The target is the dipteran protein enhancer of rudimentary-like: MSHTILLVQPGACPQSRTFCDYESLNECMEGVCKSYEDHLKKLYPNKRTIKYEIGQLFDFIDTMRDICCLVYQKTTRTYAPFNKKWIKDKLYVMLRSAS

The starting antibody Fv, numbered sequentially along each chain: VH: EVQLVESGGGLVQPGGSLRLSCAASGFTVSNYWMNWVRQAPGKGLEWVGEIKNEPEGGTTHYAESVKGRFTISRDDSKNSLYLQMNSLKTEDTAVYYCARLNIDPPISGIDVDIESPWGQGTTVTVSS VL: DIVMTQTPLSLSVTPGQPASISCKSSQSLVNSKGRTYLNWVLQKPGQSPQRLIYEASTRDSGVPDRFSGSGSGTDFTLKISRVEAEDVGVYYCMQDYSLITFGQGTKLEIK

Backbone model:
Amino acid sequence: MSHTILLVQPGACPQSRTFCDYESLNECMEGVCKSYEDHLKKLYPNKRTIKYEIGQLFDFIDTMRDICCLVYQKTTRTYAPFNKKWIKDKLYVMLRSAS
Amino acid sequence: EVQLVESGGGLVQPGGSLRLSCAASGFTVSNYWMNWVRQAPGKGLEWVGEIKNEPEGGTTHYAESVKGRFTISRDDSKNSLYLQMNSLKTEDTAVYYCARLNIDPPISGIDVDIESPWGQGTTVTVSS
Amino acid sequence: DIVMTQTPLSLSVTPGQPASISCKSSQSLVNSKGRTYLNWVLQKPGQSPQRLIYEASTRDSGVPDRFSGSGSGTDFTLKISRVEAEDVGVYYCMQDYSLITFGQGTKLEIK
């Protein structure tokens, strides 16, 4: 398990920067999906069981001014940084294997 | 609002070349699989080829009838898709559409429109 | 390539009456997770194609509930419970299980 810190700047204002931490990379990726699903719940409060496609999740990620994560590396006892492209690639593998 | 707009169609002689463009708005083309589909006059729809999303490396596949002659590419900075057509034949005469046809859903959430936009089409005529 | 075969190829219907279009694939369109890769597309006269149904039975937004899709495996059906004048056009089944292929199309006309 690799402790993972997700860093997000949703809009142009640097004061909007936030973070969330997770016990593992997989939990962090699930957290990104949850963030989009929460956004959808606000837009469509008459909710039902739904489907959305991976491209829509990625478009949502693209609306953020900035997103990256720090993944703990046991071998070096340091955090390695990963960018939006890497996050999309990890989400893609995880979500494709589950569908 | 998602939209696709094709351009670049025209009259060309057999053996000639033509490049079609497809400009996308309202979504990022590299997040999706994109397709070209054609329709000869009075005929049905025929798939031409695909370009996969960025996580799939943007790999391309083609219908056997166009393989080796047509090339699909994408320019992410212009959010645009292209179809390079070489060695054109009279049977390539058609209206050409770009379209987002594949569905790659994650599991569940809230009802959201899963869109499948098509462009208006651009006409290619291959004639002596 | 997966061959998609539609029947009938032409259909003439009195307004208010039902219509049914069959589509058969040369191999199963269902993956190991149970997803079905069958779509129905309508091209109205003078217009670009538009999707009506995906995953065999799920209607796109704005598609009237008189349209319904059913079937699994290799046999699929599109039904219109009461045909209206705006339903005229050519209906295609389309698979995206592998490299996309279309059926031949079914032309729907009003009597």
């Amino acid at each position: 398990m690799s402790h993972t810190i997700l860093l997000v700047q949703p809009g142009a204002c640097p004061q909007s920067r936030t973070f969330c931490d997770y016990e593992s990379l997989n939990e962090c990726m699930e957290g990104v999906c949850k963030s989009y699903e929460d956004h959808l719940k606000k837009l469509y409060p008459n909710k039902r069981t739904i489907k959305y496609e991976i491209g829509q999740l990625f478009d949502f990620i693209d609306t953020m001014r900035d997103i990256c994560c720090l993944v703990y590396q046991k071998t070096t006892r340091t955090y390695a940084p990963f960018n939006k492209k890497w996050i999309k690639d990890k989400l893609y593998v995880m979500l494709r294997s589950a569908s | 609002e998602v939209q696709l707009v094709e351009s670049g169609g025209g009259l060309v002689q057999p053996g000639g070349s033509l490049r079609l463009s497809c400009a996308a708005s309202g979504f990022t083309v590299s997040n999706y699989w994109m397709n070209w589909v054609r329709q000869a006059p009075g005929k049905g729809l025929e798939w031409v080829g695909e370009i996969k999303n960025e996580p799939e490396g943007g790999t391309t596949h083609y219908a056997e009838s166009v393989k080796g002659r047509f090339t699909i590419s994408r320019d992410d900075s212009k959010n645009s898709l292209y179809l390079q057509m070489n060695s054109l034949k009279t049977e390539d005469t058609a209206v050409y559409y770009c379209a987002r046809l594949n569905i790659d859903p994650p599991i569940s959430g809230i009802d959201v429109d899963i869109e499948s936009p098509w462009g208006q089409g651009t006409t290619v005529t291959v004639s002596s | 390539d997966i061959v998609m075969t539609q029947t009938p190829l032409s259909l003439s219907v009195t307004p208010g009456q039902p219509a049914s279009i069959s589509c058969k694939s040369s191999q199963s369109l269902v993956n190991s997770k149970g997803r079905t890769y069958l779509n129905w597309v309508l091209q109205k006269p003078g217009q670009s194609p538009q999707r009506l149904i995906y995953e065999a039975s799920t209607r796109d937004s704005g598609v009237p509930d008189r349209f319904s899709g059913s079937g699994s495996g290799t046999d699929f059906t599109l039904k219109i419970s009461r045909v209206e004048a705006e339903d005229v056009g050519v209906y295609y089944c389309m698979q995206d299980y592998s490299l996309i292929t279309f059926g031949q199309g079914t032309k729907l006309e009003i009597k």

All structures and effects on binding here are computed predictions, not measurements.

Q: Would heavy D104I strengthen the binder's grip on the target?

A: No, the predicted grip is far weaker. In CDR-H3, Asp104 pairs backbones with target Ile54, hydrogen-bonds to Tyr92 and forms a salt bridge with Arg96. Isoleucine lacks that charge, but the complex cannot be modelled reliably, so the cause is uncertain.

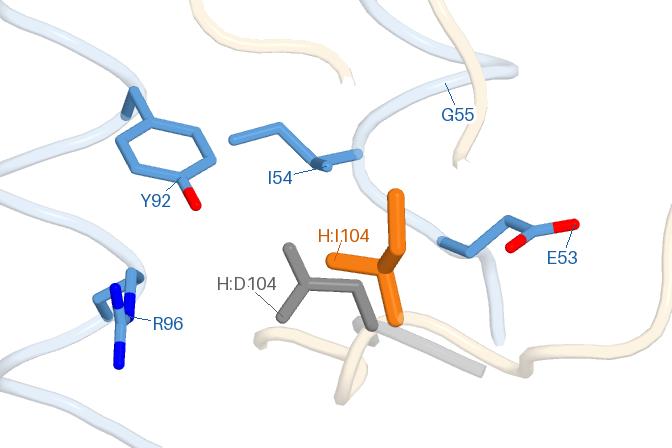
Heavy D104I, with the old side chain gray, the new one orange, and target residues including Ile54, Tyr92 and Arg96 blue. Throughout, dashed lines are the polar contacts of just the one model drawn; the description keeps to bonds found in a majority of the models.

Q: Briefly: heavy I107V and binding?

A: Essentially no predicted effect. Ile107 in CDR-H3 only grazes target Glu37. The smaller valine pairs backbones with target Tyr52 and rests against it and Leu95, without a net benefit.

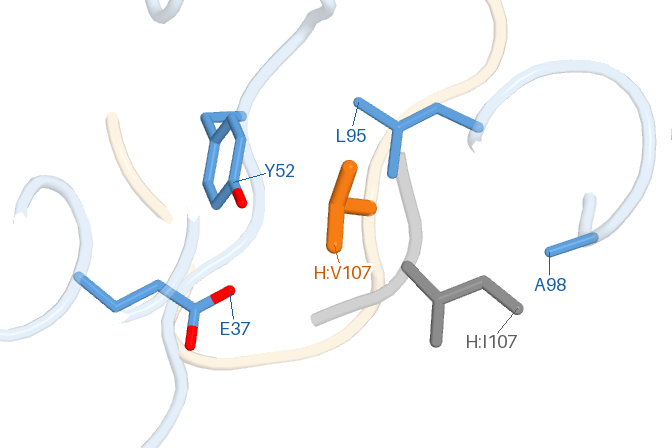
Heavy I107V with target Glu37, Tyr52 and Leu95.

Q: How does binding shift, if at all, with heavy R100Y?

A: It is predicted to shift downward. CDR-H3 trades its salt bridge to target Glu53 for a hydrogen bond and packing, and heavy Asp113 loses its bond to target Gln56. Glu53 seems to prefer a positive partner.

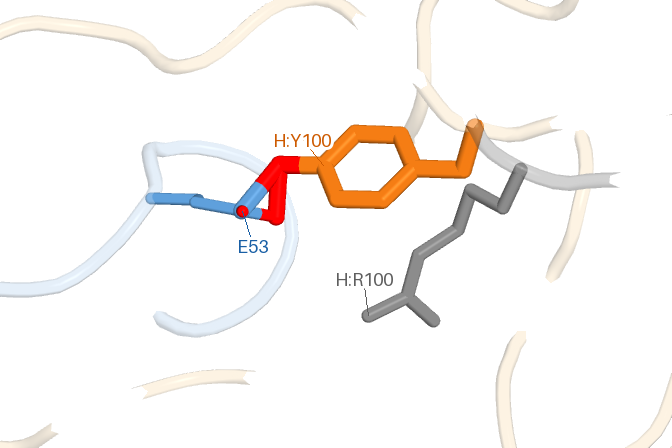
Heavy R100Y with target Glu53.

Q: Where does heavy N31Q/light K33S stand relative to the baseline, still the starting design?

A: Far behind in predicted binding, with no dependable placement on the target. Heavy Asn31 in CDR-H1 hydrogen-bonds to target Asp59, Asp62 and Lys88, and light Lys33 in CDR-L1 to the backbone of target Ser97. Altering either side chain's reach could break these bonds, but the effects cannot be separated.

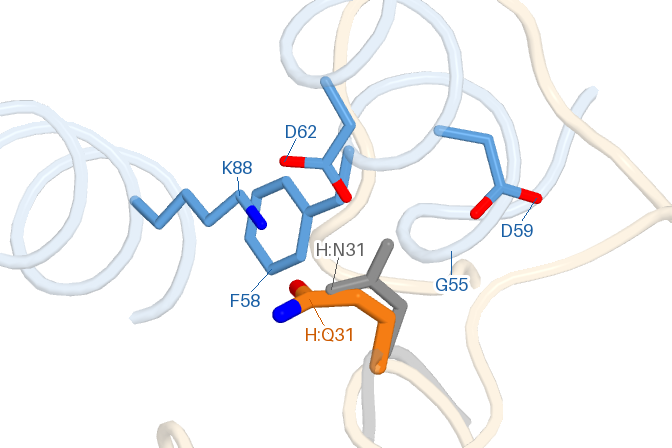
Heavy N31Q, overlaid on the earlier pose, with target Asp59, Asp62 and Lys88.

Q: Would heavy P55A/I114V tighten the grip?

A: No, predicted binding stays roughly where it was. Position 55 in CDR-H2 loses target Phe58 but keeps Tyr92; position 114 in CDR-H3 loses target Lys51 and Tyr52 but keeps Glu53. The packing these smaller residues give up appears dispensable.

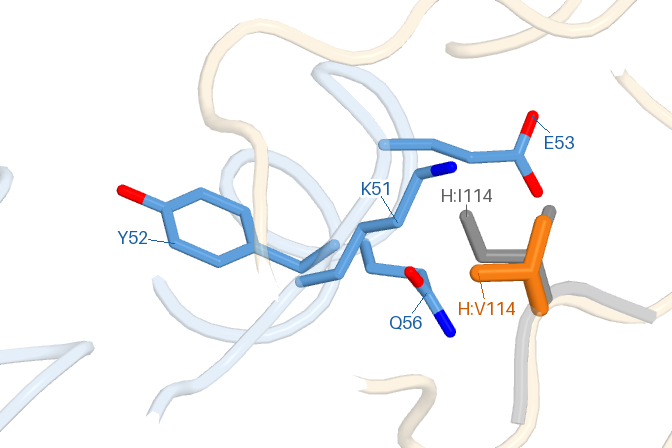
Heavy I114V with target Lys51, Tyr52 and Glu53.

Q: Briefly: heavy P105A/S108G and binding?

A: A large predicted improvement, making this candidate the baseline. In CDR-H3, Pro105 only skims the target, whereas Ala105 nestles against target Ile54, Leu95 and Arg96. Position 108 stays peripheral. Heavy Glu54 and Glu56 gain salt bridges to target Lys85 and Arg96, respectively. A more flexible loop may settle better, though neither change can be credited alone.

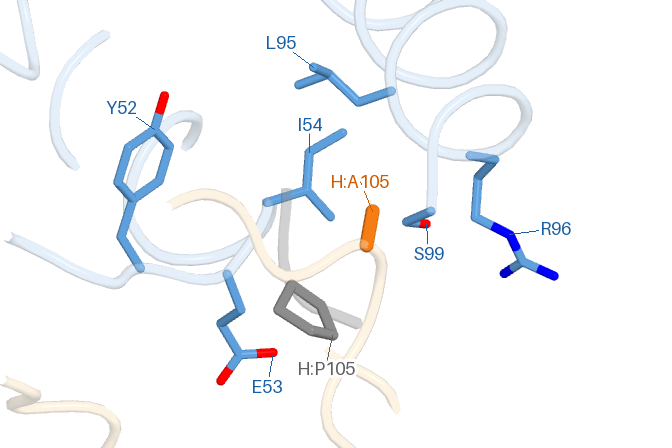
Heavy P105A with target Ile54, Leu95 and Arg96.

Q: How does binding shift, if at all, with heavy D104L?

A: Upward in the prediction, and the change is carried forward. Leucine keeps the backbone pairing with target Ile54 but gives up aspartate's bonds to Tyr92 and Arg96. Heavy Trp33 and Asn53 now hydrogen-bond to target Tyr92, perhaps compensating. Isoleucine's earlier failure could reflect its branching near the backbone or the different surrounding loop.

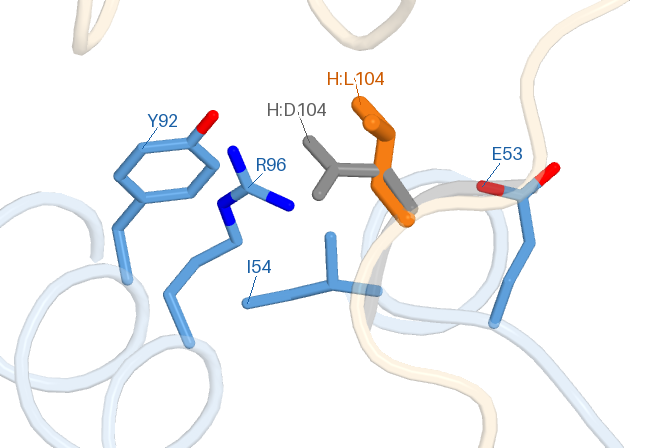
Heavy D104L with target Ile54, Tyr92 and Arg96.

Q: Where does heavy P55L stand relative to the baseline?

A: Behind it in predicted binding. Proline contacts target Tyr92; leucine also reaches Phe58, Lys88 and Asp89, while heavy Trp33 loses its bond to target Tyr92. Broader packing brings no advantage here.

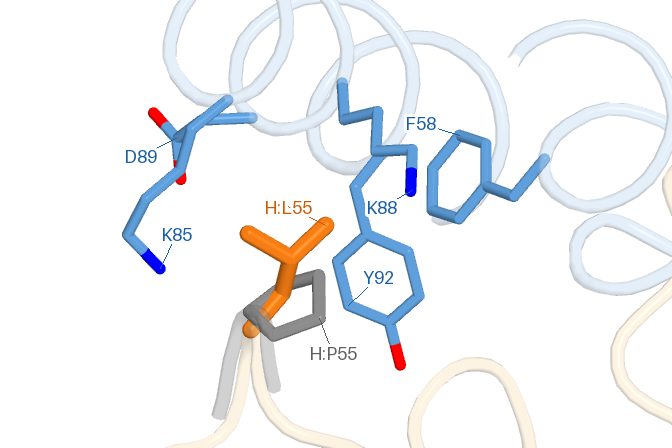
Heavy P55L with target Phe58, Lys88, Asp89 and Tyr92.

Q: Would heavy G109S strengthen the grip?

A: No, it is expected to weaken it. Either residue at this CDR-H3 position just brushes target Thr49, Ile50 and Lys51, but heavy Leu104 loses its backbone pairing with target Ile54. Glycine may permit a loop shape that serine disfavors.

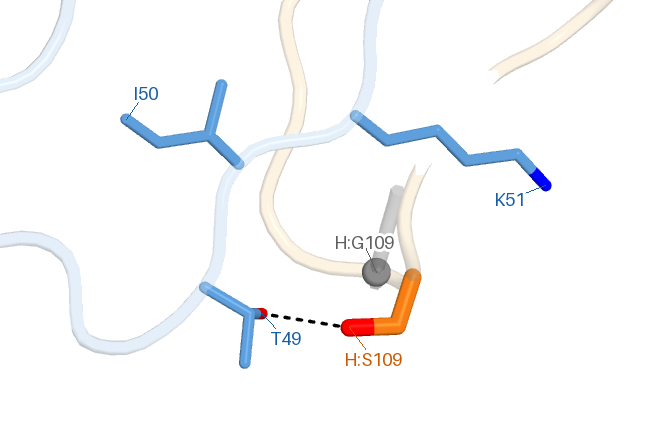
Heavy G109S with target Thr49, Ile50 and Lys51.

Q: Briefly: heavy Y32M and binding?

A: Little predicted effect, although the binder repositions. Tyr32 in CDR-H1 hydrogen-bonds to target Gly55, Gln56 and Asp59; methionine instead lies against Phe58 and Tyr92. New bonds from neighboring heavy residues to target Lys85, Asp89 and Tyr92 may offset the losses.

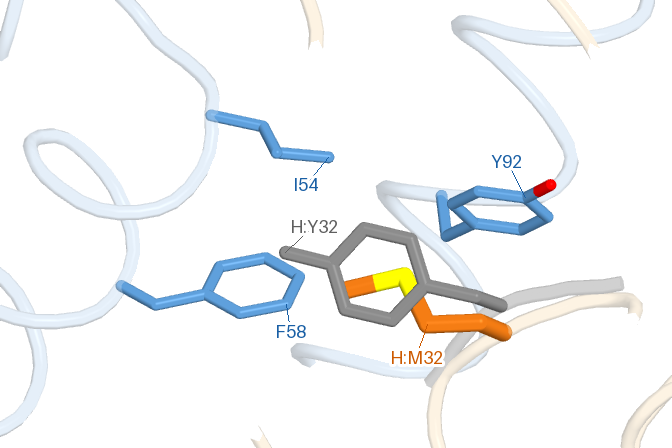
Heavy Y32M, with the old binder overlaid on the new pose, beside target Phe58 and Tyr92.

Q: How does binding shift, if at all, with heavy I114V alone?

A: It hardly shifts in the prediction. Valine loses target Lys51 and retains Glu53, again suggesting that isoleucine's extra carbon adds little.

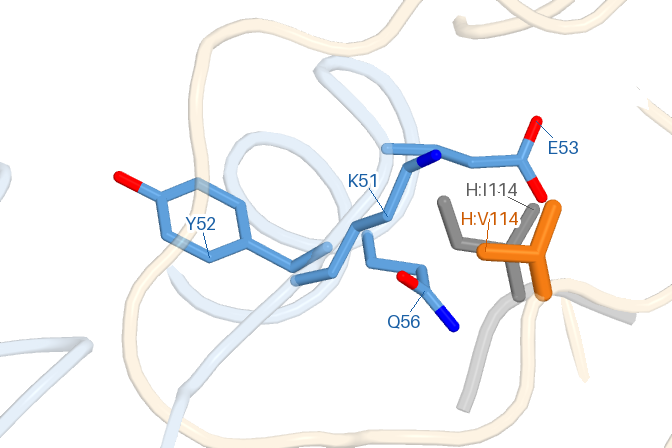
Heavy I114V with target Lys51 and Glu53.

Q: Where does heavy G108I stand against the baseline?

A: Far behind in computed binding. Like glycine, isoleucine scarcely meets the target, yet heavy Asn53 loses its bond to target Tyr92, and heavy Glu56 its salt bridge to target Arg96. A bulky, branched residue may distort CDR-H3 and disturb the adjacent loop.

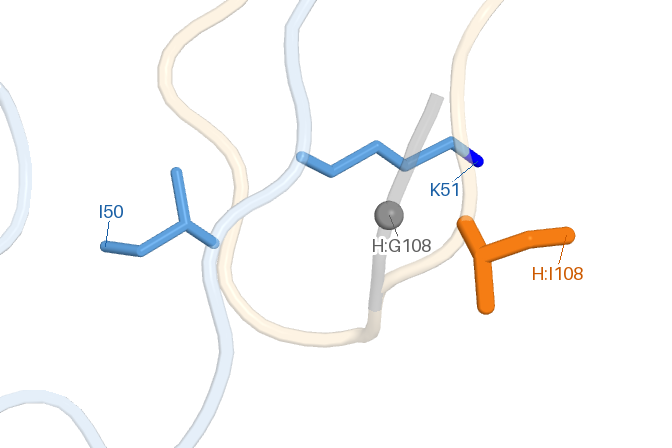
Heavy G108I with target Ile50 and Lys51.

Q: Would heavy P55F strengthen the grip?

A: No, modelled binding stays about the same. Like leucine, phenylalanine adds target Phe58, Lys88 and Asp89 and costs heavy Trp33 its hydrogen bond. The contacts do not explain why it fares better than leucine.

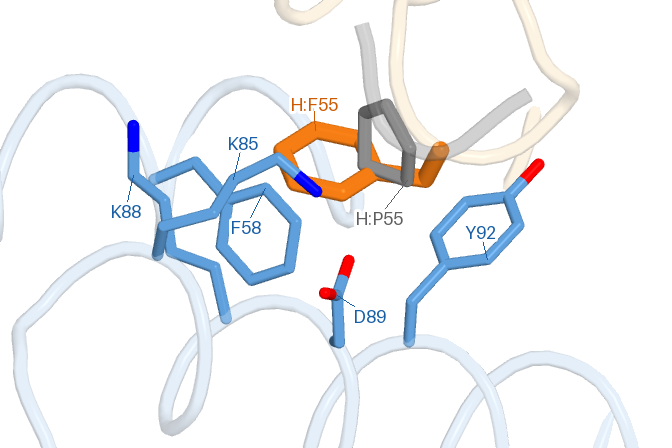
Heavy P55F with target Phe58, Lys88, Asp89 and Tyr92.

Q: Briefly: heavy N31W and binding?

A: It impairs predicted binding. Tryptophan packs against target Gly55, Phe58 and Lys88 and still bonds to Asp59, but lacks asparagine's hydrogen bonds to Asp62 and Lys88. Heavy Tyr32 loses bonds too. This charged patch seems to suit a compact polar residue.

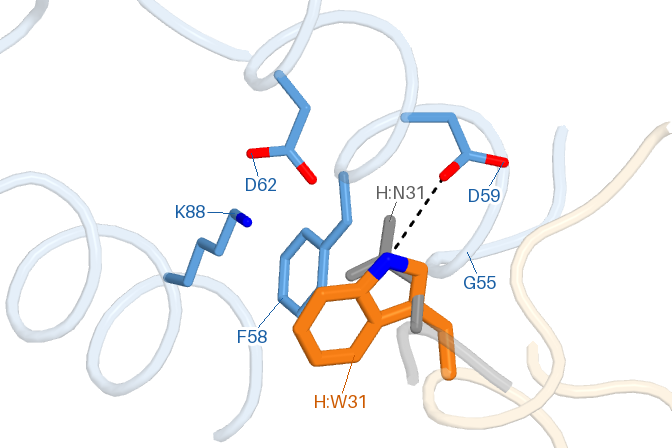
Heavy N31W with target Phe58, Asp59, Asp62 and Lys88.

Q: How does binding shift, if at all, with heavy F27K?

A: Sharply downward in the prediction. Neither residue makes much target contact, but heavy Thr28 loses its backbone bond to target Asp59. Phenylalanine probably supports CDR-H1 from within, a role ill suited to charged lysine.

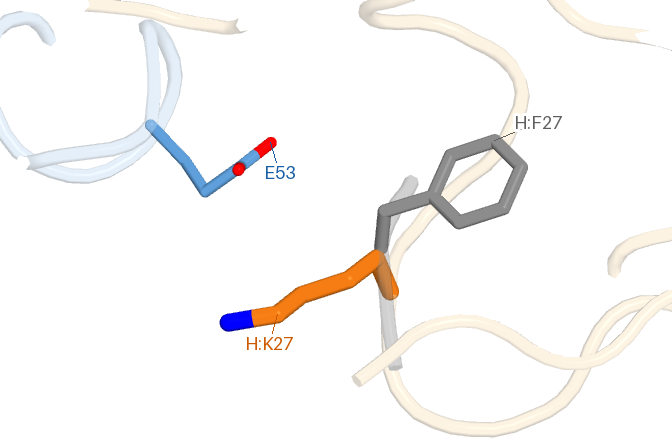
Heavy F27K, with the old binder overlaid on the new pose, beside target Glu53.

Q: Where does heavy Y32V stand relative to the baseline?

A: Far behind in modelled binding. Valine merely grazes target Gly55, losing tyrosine's bonds to Gly55, Gln56 and Asp59. It may be too short to find the alternative packing that methionine does.

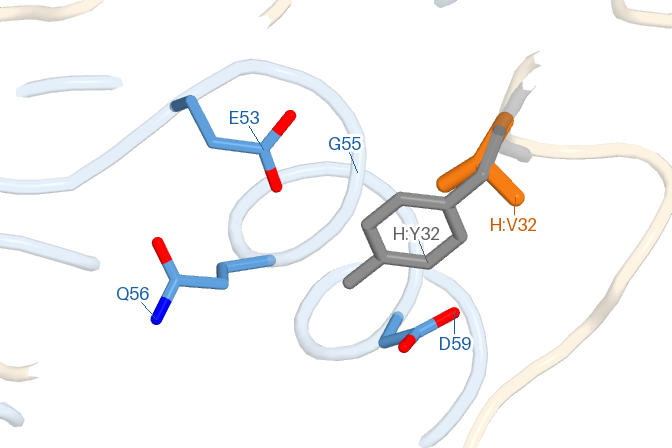
Heavy Y32V with target Gly55, Gln56 and Asp59.

Q: Would heavy T28H/G109Y tighten the grip?

A: No, the predicted grip weakens. His28 in CDR-H1 keeps the backbone bond to target Asp59 and adds a bond to Asp62, while heavy Tyr109 remains marginal. As with G109S, heavy Leu104 loses its pairing with target Ile54, which hints at the missing glycine without isolating it.

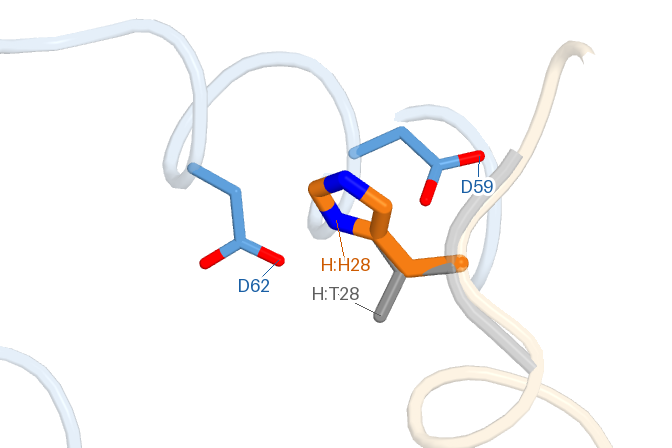
Heavy T28H with target Asp59 and Asp62.

Q: Briefly: heavy I110D and binding?

A: It improves predicted binding and joins the baseline. This CDR-H3 position keeps its backbone bond to target Thr49 and gains backbone pairing with Lys51. Aspartate may suit this basic target loop better than isoleucine, although it forms no salt bridge.

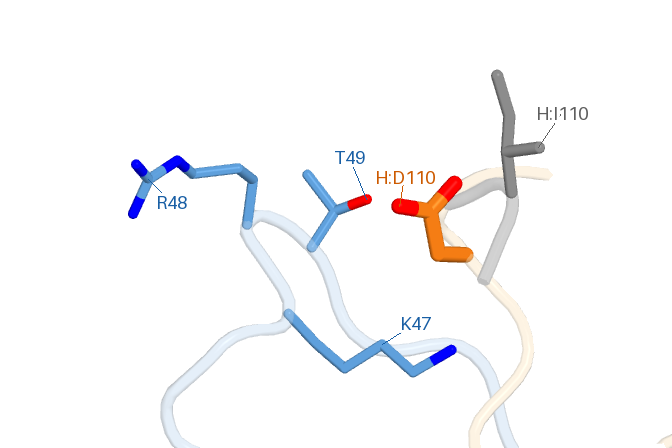
Heavy I110D with target Lys47, Arg48 and Thr49.

The best design carries heavy D104L/P105A/S108G/I110D, has a confidently modelled interface and is predicted to bind far better than the start: VH: EVQLVESGGGLVQPGGSLRLSCAASGFTVSNYWMNWVRQAPGKGLEWVGEIKNEPEGGTTHYAESVKGRFTISRDDSKNSLYLQMNSLKTEDTAVYYCARLNILAPIGGDDVDIESPWGQGTTVTVSS VL: DIVMTQTPLSLSVTPGQPASISCKSSQSLVNSKGRTYLNWVLQKPGQSPQRLIYEASTRDSGVPDRFSGSGSGTDFTLKISRVEAEDVGVYYCMQDYSLITFGQGTKLEIK

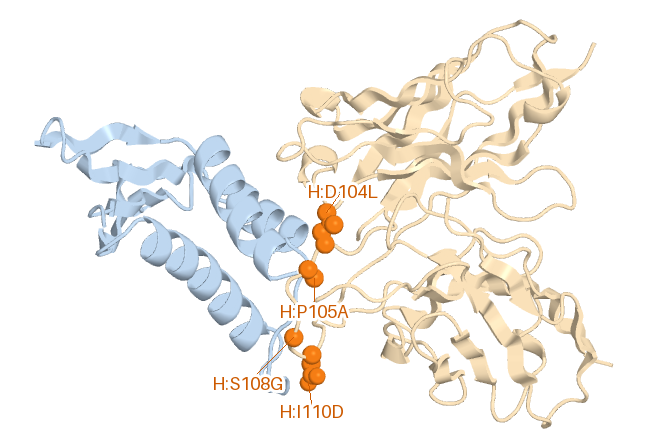
The final complex, with the target pale blue, the binder pale orange and the changed side chains as orange spheres.

Against this target, the predictions favor a CDR-H3 that binds largely through its backbone: heavy Leu104 pairing with target Ile54 and heavy Asp110 with target Lys51, with small residues at heavy 105, 108 and 109. They favor hydrogen-bonding side chains, heavy Asn31 and Tyr32, around target Asp59, and a positive heavy Arg100 opposite target Glu53. In the best model, heavy Trp33, Asn53 and Glu56 also bond to target Tyr92, while the CDR-H2 glutamates meet target Lys85 and Arg96.

The predictions argue against replacing the glycines at heavy 108 and 109, and against lysine at heavy 27, tryptophan at 31 or valine at 32. Heavy 114 tolerates a smaller side chain, and extra bulk at heavy 55 brings no predicted gain.